Side-chain changes in a minibinder against a fungal CFEM domain protein

The target is the extracellular membrane protein CFEM domain-containing protein of Coniochaeta sp. 2T2.1.

Target sequence: MKLTLLFASLLPLLLPTAAAWRMTFCTAADTCEGETCQTINGTATTEDCFQTPVKDAKSFFSELEGCTELATFSDTVCDHNSLNIAYDAITVDKFCMAGTEYVTNSFGFVC

Starting binder sequence: GLEEKKKELLKFVEEQGVENEELKGLLKEWVEKSFKFIEENPDLDLEEVMNSVHKIRSKVTRKAKEKLPQEKVDEFQKVMRKVPRKLKELLQ

Predicted starting complex, target first:
């Protein structure tokens, strides 16, 4: 059973010829789990813009594959003037970024 | 120690070639506040430290947006994309 789960989780990692991502956004500021959270995933290119699945998110959890940057925006269209922060992915990936000073309504990647 | 790592990070910041004095001040503010936080919280693991320094980054970025035109905020953000990564490397 554990070997089967490990094997299944390795298959997506063995196929990342394209960047892949899974983002959880929450309106609660102090957690990345629970009923205020929704998850969205996909593949990314550097110039794509995605809308958060919740409005005015205050926390997020990222699971990035092949991306070097995650940018969050306060608007829904990734307008340059609405950029909150462009994160180096390795400094924020795979842990809960709670208590952001900004609300997030769109996001994009550099992959 | 931490004093040496702080000096290395300040050198890295200077190497980014920022000329605007207000931007230099904001970058230094982030470095100073981040190392003060680390000194005051020696038992935190690296992930907790990185989460906290990004909260400090958010506050300094808000100051930049309030004080500076968008072009300078953009310059600040480009440098600040690299500086927390360097800090993480130094703390490892």
């Amino acid at each position: 059973m554990k070997l089967t789960l490990l094997f299944a989780s390795l298959l997506p990692l063995l196929l990342p010829t394209a960047a892949a991502w899974r983002m959880t956004f929450c309106t609660a500021a102090d957690t990345c789990e629970g009923e205020t959270c929704q998850t969205i995933n996909g593949t990314a290119t550097t110039e794509d813009c995605f809308q958060t699945p919740v409005k005015d998110a205050k926390s997020f959890f990222s699971e990035l594959e092949g991306c070097t940057e995650l940018a969050t925006f306060s608007d829904t269209v990734c307008d340059h003037n609405s950029l909150n922060i462009a994160y180096d992915a390795i400094t924020v990936d795979k842990f809960c970024m709670a208590g952001t000073e900004y609300v997030t309504n769109s996001f994009g990647f550099v992959c | 120690g931490l004093e040496e790592k702080k000096k290395e990070l300040l050198k890295f910041v200077e190497e980014q070639g920022v000329e605007n004095e207000e931007l230099k001040g904001l970058l230094k503010e982030w470095v100073e506040k981040s190392f003060k936080f680390i000194e005051e919280n020696p038992d935190l693991d690296l992930e907790e430290v990185m989460n906290s320094v990004h909260k400090i980054r958010s506050k300094v970025t808000r100051k930049a947006k309030e004080k500076l035109p968008q072009e300078k905020v953009d310059e600040f953000q480009k440098v600040m994309r690299k500086v927390p990564r360097k800090l993480k490397e130094l703390l490892q």

Every structure here, and every gain, loss or lack of effect, is computed rather than measured.

Round 1. Problem: What does P84→K, in the binder's fourth helix, do to the starting design? Solution: It is strongly disfavored by the calculation. P84 only grazes target T91, yet with lysine the binder has no reliable placement. So slight a contact does not explain the result; proline's influence on helix shape may matter. The starting design remains the running best.

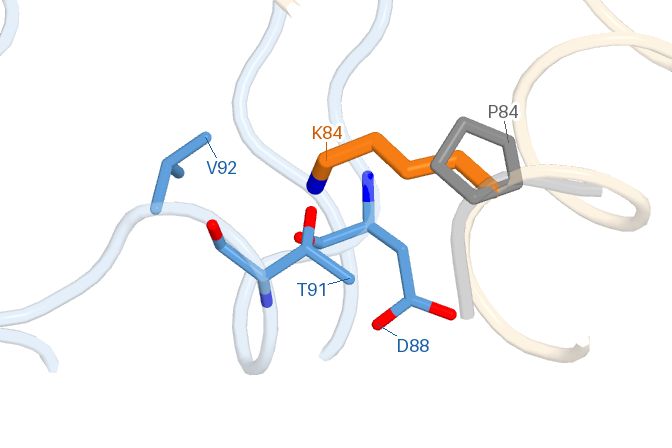
P84→K overlaid on the earlier pose near target D88, T91 and V92, with the old side chain gray, the new one orange and target residues blue. These views use one predicted model apiece and draw its polar contacts as dashes; the text goes by what most predictions agree on, which may be fewer bonds.

Round 2. Problem: How does R85→S, next along the binder chain, fare? Solution: It ranks far lower and is dropped. R85 lies against target D88 and I90 and forms a salt bridge with D88. Serine has neither the reach nor the charge for this, which probably explains why the complex becomes uncertain.

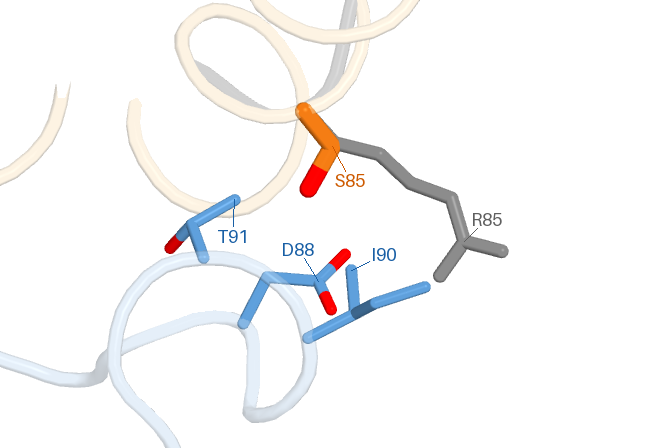
R85→S overlaid on the earlier pose, with target D88, I90 and T91.

Round 3. Problem: What follows from H54→L in the binder's third helix? Solution: A large predicted loss follows, and histidine stays. H54 nestles among target Y87, T91, V92 and M97 and hydrogen-bonds to T91. Leucine suits greasy neighbors but cannot make that bond, and no dependable binding mode emerges. The site seems to need polarity or a flat ring as well as bulk.

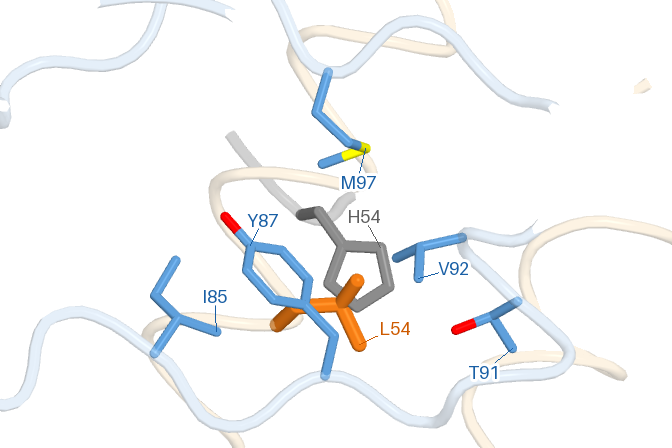
H54→L among target I85, Y87, T91, V92 and M97.

Round 4. Problem: How does E47→D, which shortens an acidic side chain in the binder's third helix, compare? Solution: It ranks higher and becomes the running best. Both residues rest against target F95, so the contacts leave the gain unexplained. Aspartate keeps the charge with less flexibility, which may suit this spot.

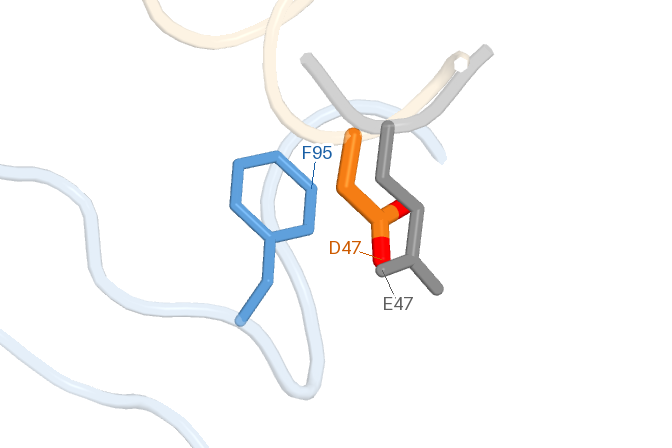
E47→D beside target F95.

Round 5. Problem: What happens with S58→G in the binder's third helix? Solution: The variant is far inferior by the score, so serine stays. S58 touches target E101 and Y102, and its backbone hydrogen-bonds to Y102. With glycine, the model cannot place the binder with confidence. Lost packing or a looser helix could be responsible, at least in this sequence context.

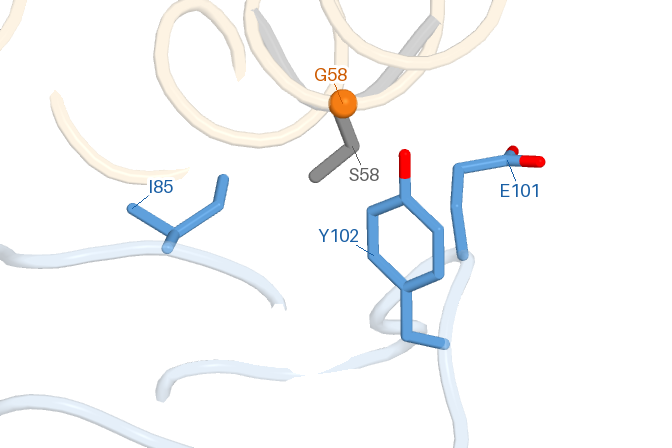
S58→G overlaid on the earlier pose, with target I85, E101 and Y102.

Round 6. Problem: What is the effect of Q70→S/D74→T in the binder's fourth helix? Solution: The pair is expected to reduce affinity sharply and is discarded. Q70 only brushes target H80 and N81, while D74 hydrogen-bonds to H80. The variant has no trustworthy pose. Losing the aspartate's bond is a plausible cause, but the two changes cannot be judged separately.

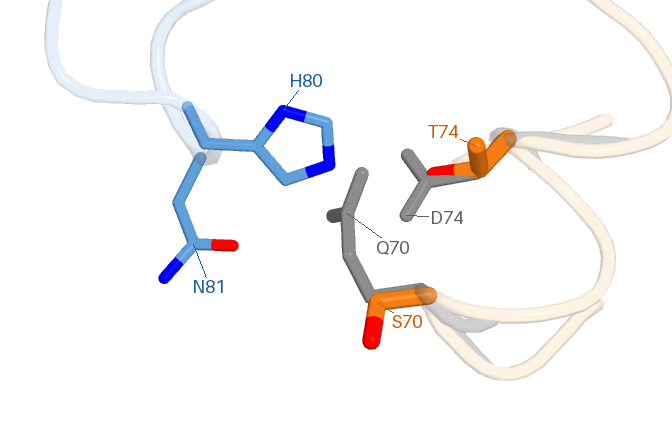
Q70→S/D74→T overlaid on the earlier pose, with target H80 and N81.

Round 7. Problem: How does K55→S, in the binder's third helix, rank? Solution: It ranks lower, and lysine is retained. K55 lies against G99 in a target loop, whereas serine hydrogen-bonds to that residue's backbone. The new bond apparently does not repay the loss of lysine's long side chain or its charge.

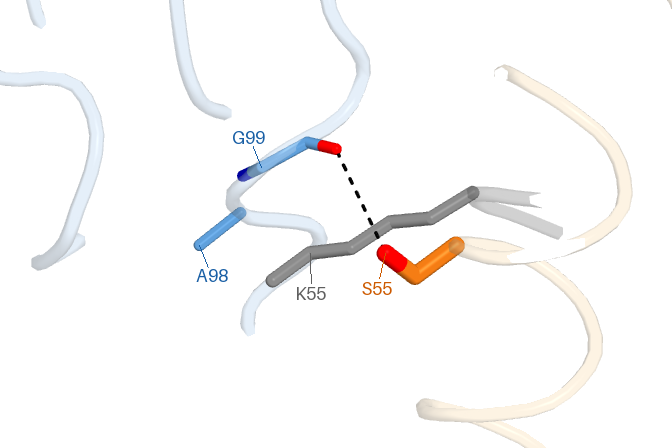
K55→S beside target A98 and G99.

Round 8. Problem: What comes of reversing a binder charge with D74→K? Solution: The calculation strongly disfavors it, and the running best stands. Aspartate can accept a hydrogen bond from target H80, while lysine is longer, positive and unable to act as an acceptor. The binder's placement becomes unreliable, suggesting that position 74 matters even without a change at 70.

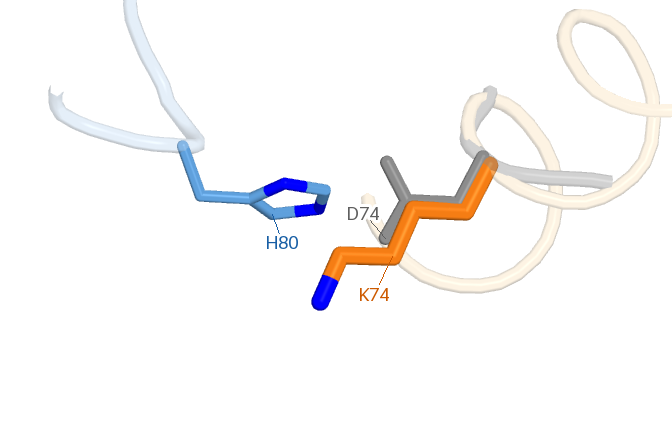
D74→K overlaid on the earlier pose, with target H80.

Round 9. Problem: How does an aromatic ring do in the binder change D47→F? Solution: It is a large predicted loss, so D47 stays. Aspartate rests on target F95, and a phenylalanine might in principle stack there, but no convincing complex results. The ring may be too bulky, or the negative charge may be needed.

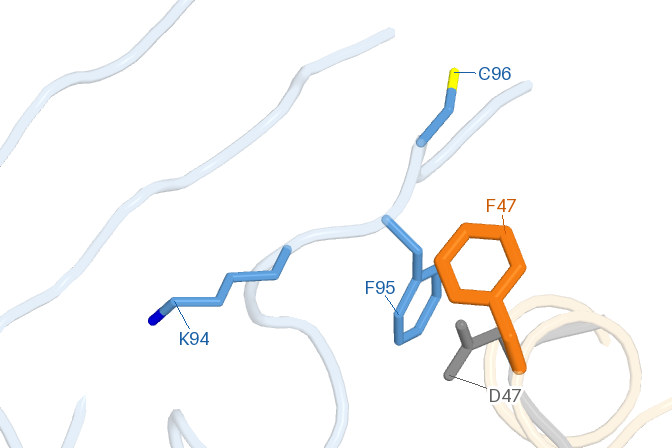
D47→F overlaid on the earlier pose, with target K94, F95 and C96.

Round 10. Problem: What does M50→F, in the binder's third helix, do? Solution: It is expected to enhance affinity and joins D47 in the running best. Like methionine, phenylalanine packs against target T91 and F95, and its rigid ring may fill that space better. Binder H54 gains a hydrogen bond to the backbone of target T91 but loses touch with V92. The backbones of binder S58 and R62 also lose their bonds to target Y102, so the gain comes with trade-offs.

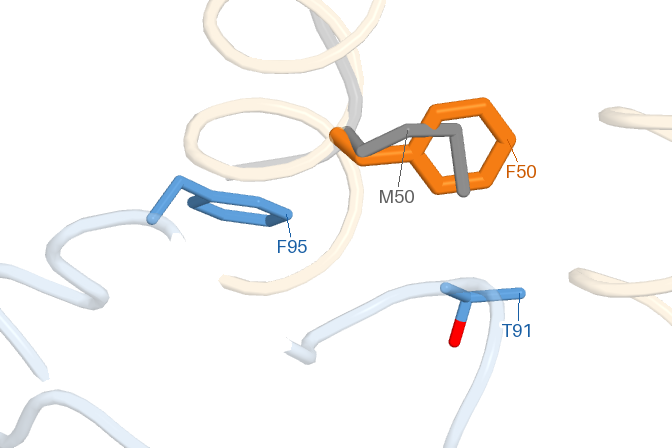
M50→F against target T91 and F95.

Round 11. Problem: How does S58→G/R81→K, spanning the binder's third and fourth helices, compare? Solution: It is superior by the score, and both changes are carried forward. K81 preserves the arginine's salt bridge to target E69 and its contact with A86. G58 gives up serine's packing on target E101 and Y102 but makes a backbone hydrogen bond to Y102. Binder R62 regains its own backbone bond to Y102 and packs against E101, while binder K55 bonds to the backbone of target A98.

Glycine may let the helix settle closer to this loop, but neither change can take the credit alone. S58→G ranks far lower in round 5, so its effect seems to depend on F50, K81 or both.

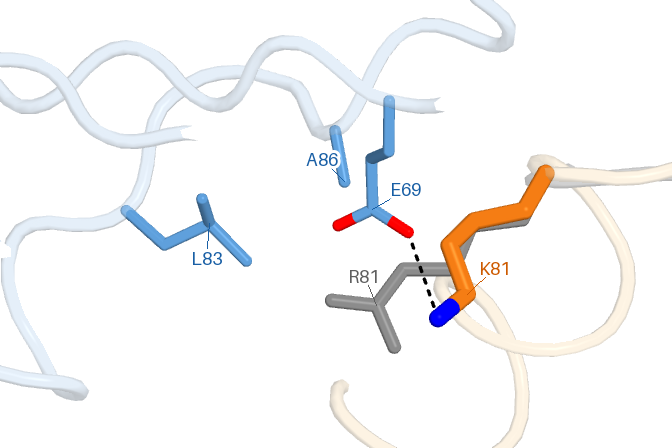
R81→K with target E69, L83 and A86.

Round 12. Problem: What results from R85→N in the binder? Solution: It ranks far lower and is not kept. Asparagine can form hydrogen bonds, but it is too short and neutral to replace arginine's salt bridge to target D88, and probably its packing on I90. As with serine, the pose is uncertain, which points to a need for length and positive charge.

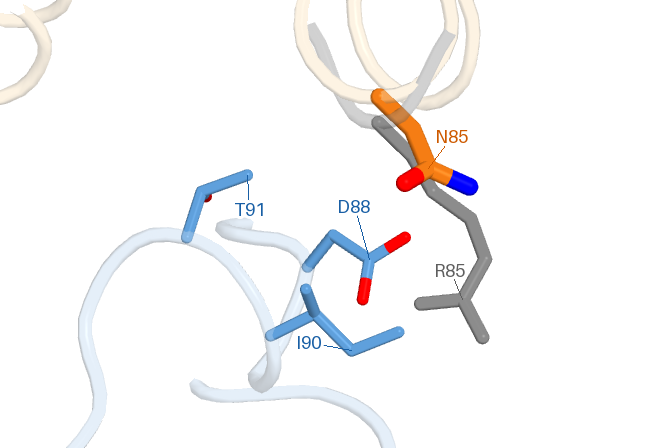
R85→N near target D88, I90 and T91.

Round 13. Problem: How does D47→Q/K65→G, both in the binder's third helix, fare? Solution: The pair is heavily disfavored by the calculation and is set aside. Q47 still touches target F95, though without a charge. Glycine loses the hydrogen bond from K65 to the backbone of target L83 and makes no lasting contact, while binder N51 slips off target M97. The missing lysine is a likely contributor, but the changes are not tested apart.

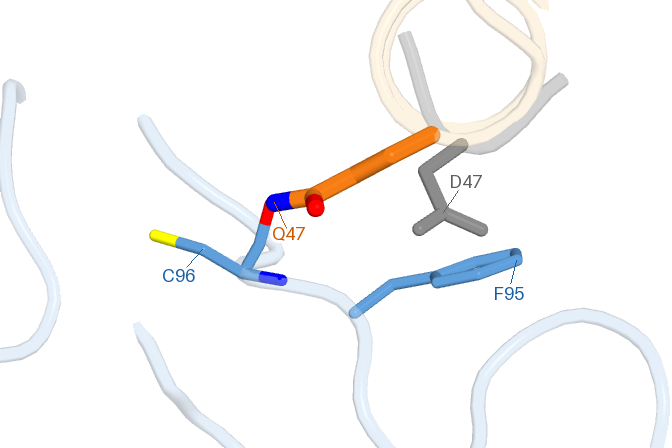
D47→Q beside target F95 and C96.

Round 14. Problem: What is the outcome of D74→N/Q77→H in the binder's fourth helix? Solution: It is a predicted loss, leaving the running best in place. D74 packs against and hydrogen-bonds to target H80, which N74 scarcely reaches. H77 keeps glutamine's contact with target L83 but lacks its bond to the backbone of N84. Either missing bond could account for the decline.

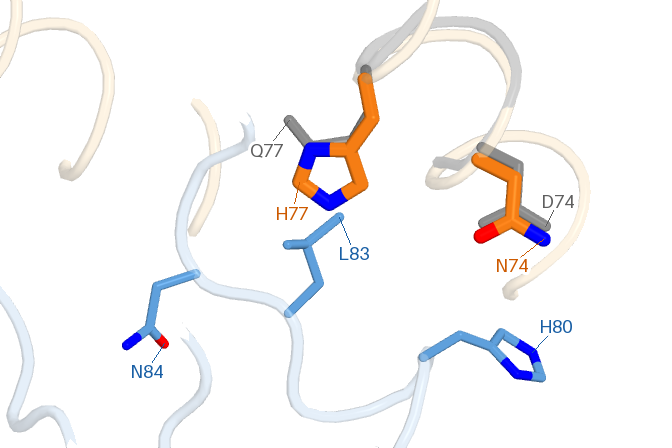
D74→N/Q77→H with target H80, L83 and N84.

Round 15. Problem: What does the binder pair K59→A/P84→N do? Solution: It is far inferior by the score and is dropped. K59 lies against the acidic target residue E101, and P84 just skims T91. The variant cannot be placed reliably. Alanine removes a complementary charge, but round 1 shows that replacing the proline can be costly alone, so the cause is unresolved.

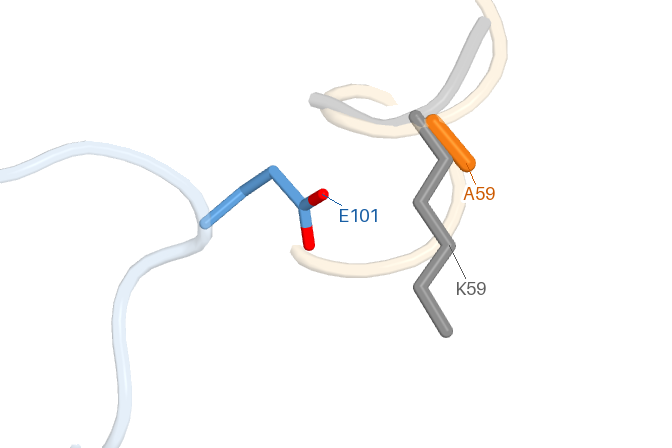
K59→A overlaid on the earlier pose, with target E101.

Round 16. Problem: How does R57→M/Q77→H rank in the binder? Solution: It ranks much lower, and neither change is kept. R57 and Q77 pack against target I85 and L83 and hydrogen-bond to the backbone of A86 and N84, respectively, along a target strand. The variant has no credible pose. Methionine cannot replace arginine's bond, and histidine lacks glutamine's in round 14, so weaker anchoring to the strand is a reasonable guess.

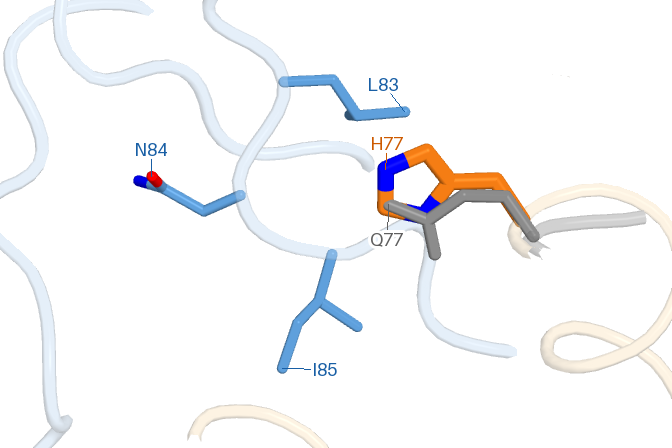
Q77→H near target L83, N84 and I85.

Round 17. Problem: What happens with N51→F in the binder's third helix? Solution: It is expected to reduce affinity greatly, so asparagine stays. N51 touches target M97 and hydrogen-bonds to the backbone of A98. Phenylalanine cannot form that bond and may crowd the loop, which could explain why the binding mode becomes doubtful.

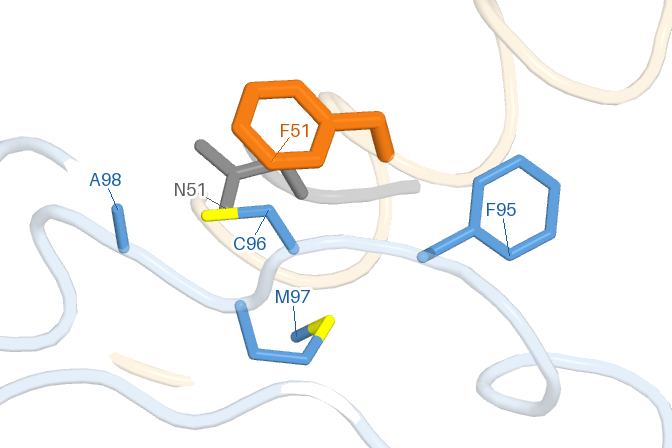
N51→F near target F95, C96, M97 and A98.

Round 18. Problem: How does K88→Y, in the binder's fourth helix, compare? Solution: It is disfavored by the calculation, and lysine is retained. Tyrosine trades lysine's hydrogen bond to the backbone of target I90 for packing on I90 and T91, while binder R62 stops packing against target Y102. The added packing apparently does not make up for these losses.

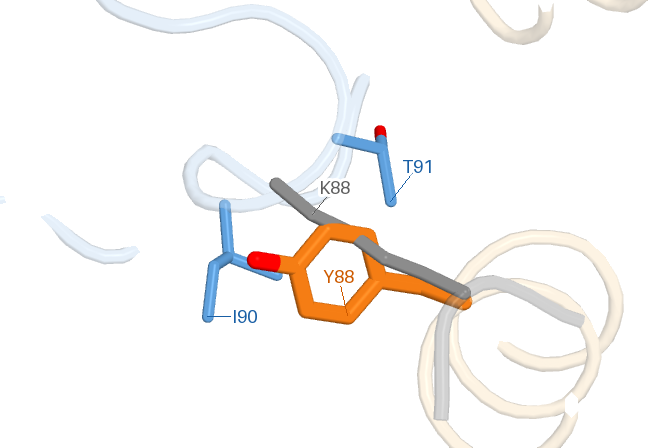
K88→Y against target I90 and T91.

The overall best is the design from round 11, carrying E47→D/M50→F/S58→G/R81→K. It ranks far higher than the start, and its interface is predicted with confidence.

Final binder sequence: GLEEKKKELLKFVEEQGVENEELKGLLKEWVEKSFKFIEENPDLDLDEVFNSVHKIRGKVTRKAKEKLPQEKVDEFQKVMKKVPRKLKELLQ

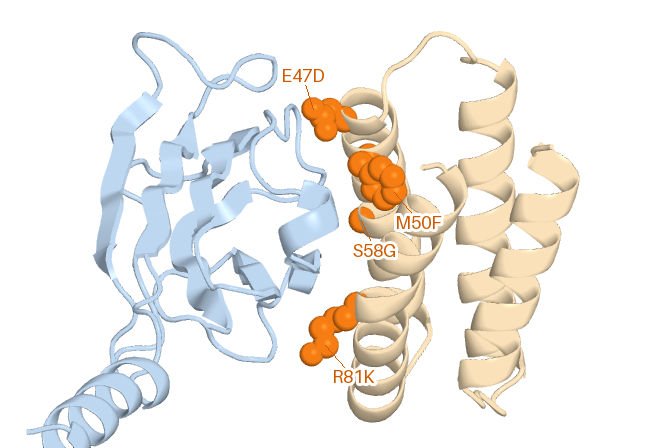
The whole final complex, with the target pale blue, the binder pale orange and the side chains that differ from the start as orange spheres.

For this target, the predictions favor a binder whose third and fourth helices surround a compact packing patch with polar anchors. In that patch, they favor an aromatic ring at binder position 50 against target T91 and F95, a short acid at 47, and histidine at 54, which both packs and hydrogen-bonds. They favor long, positive side chains at binder positions 85, 81 and 62, facing target D88, E69 and E101, and aspartate at 74 facing target H80. Binder N51, K55, R57, K65, Q77 and K88 bond to the target's backbone, and the favored designs keep them all, along with K59 and P84. Glycine at 58 is favored only in the company of F50 and K81.

The predictions argue against shortening the basic side chains, reversing the charge at 74, putting aromatic rings at 47, 51 or 88, and exchanging hydrogen-bonding anchors for purely hydrophobic residues.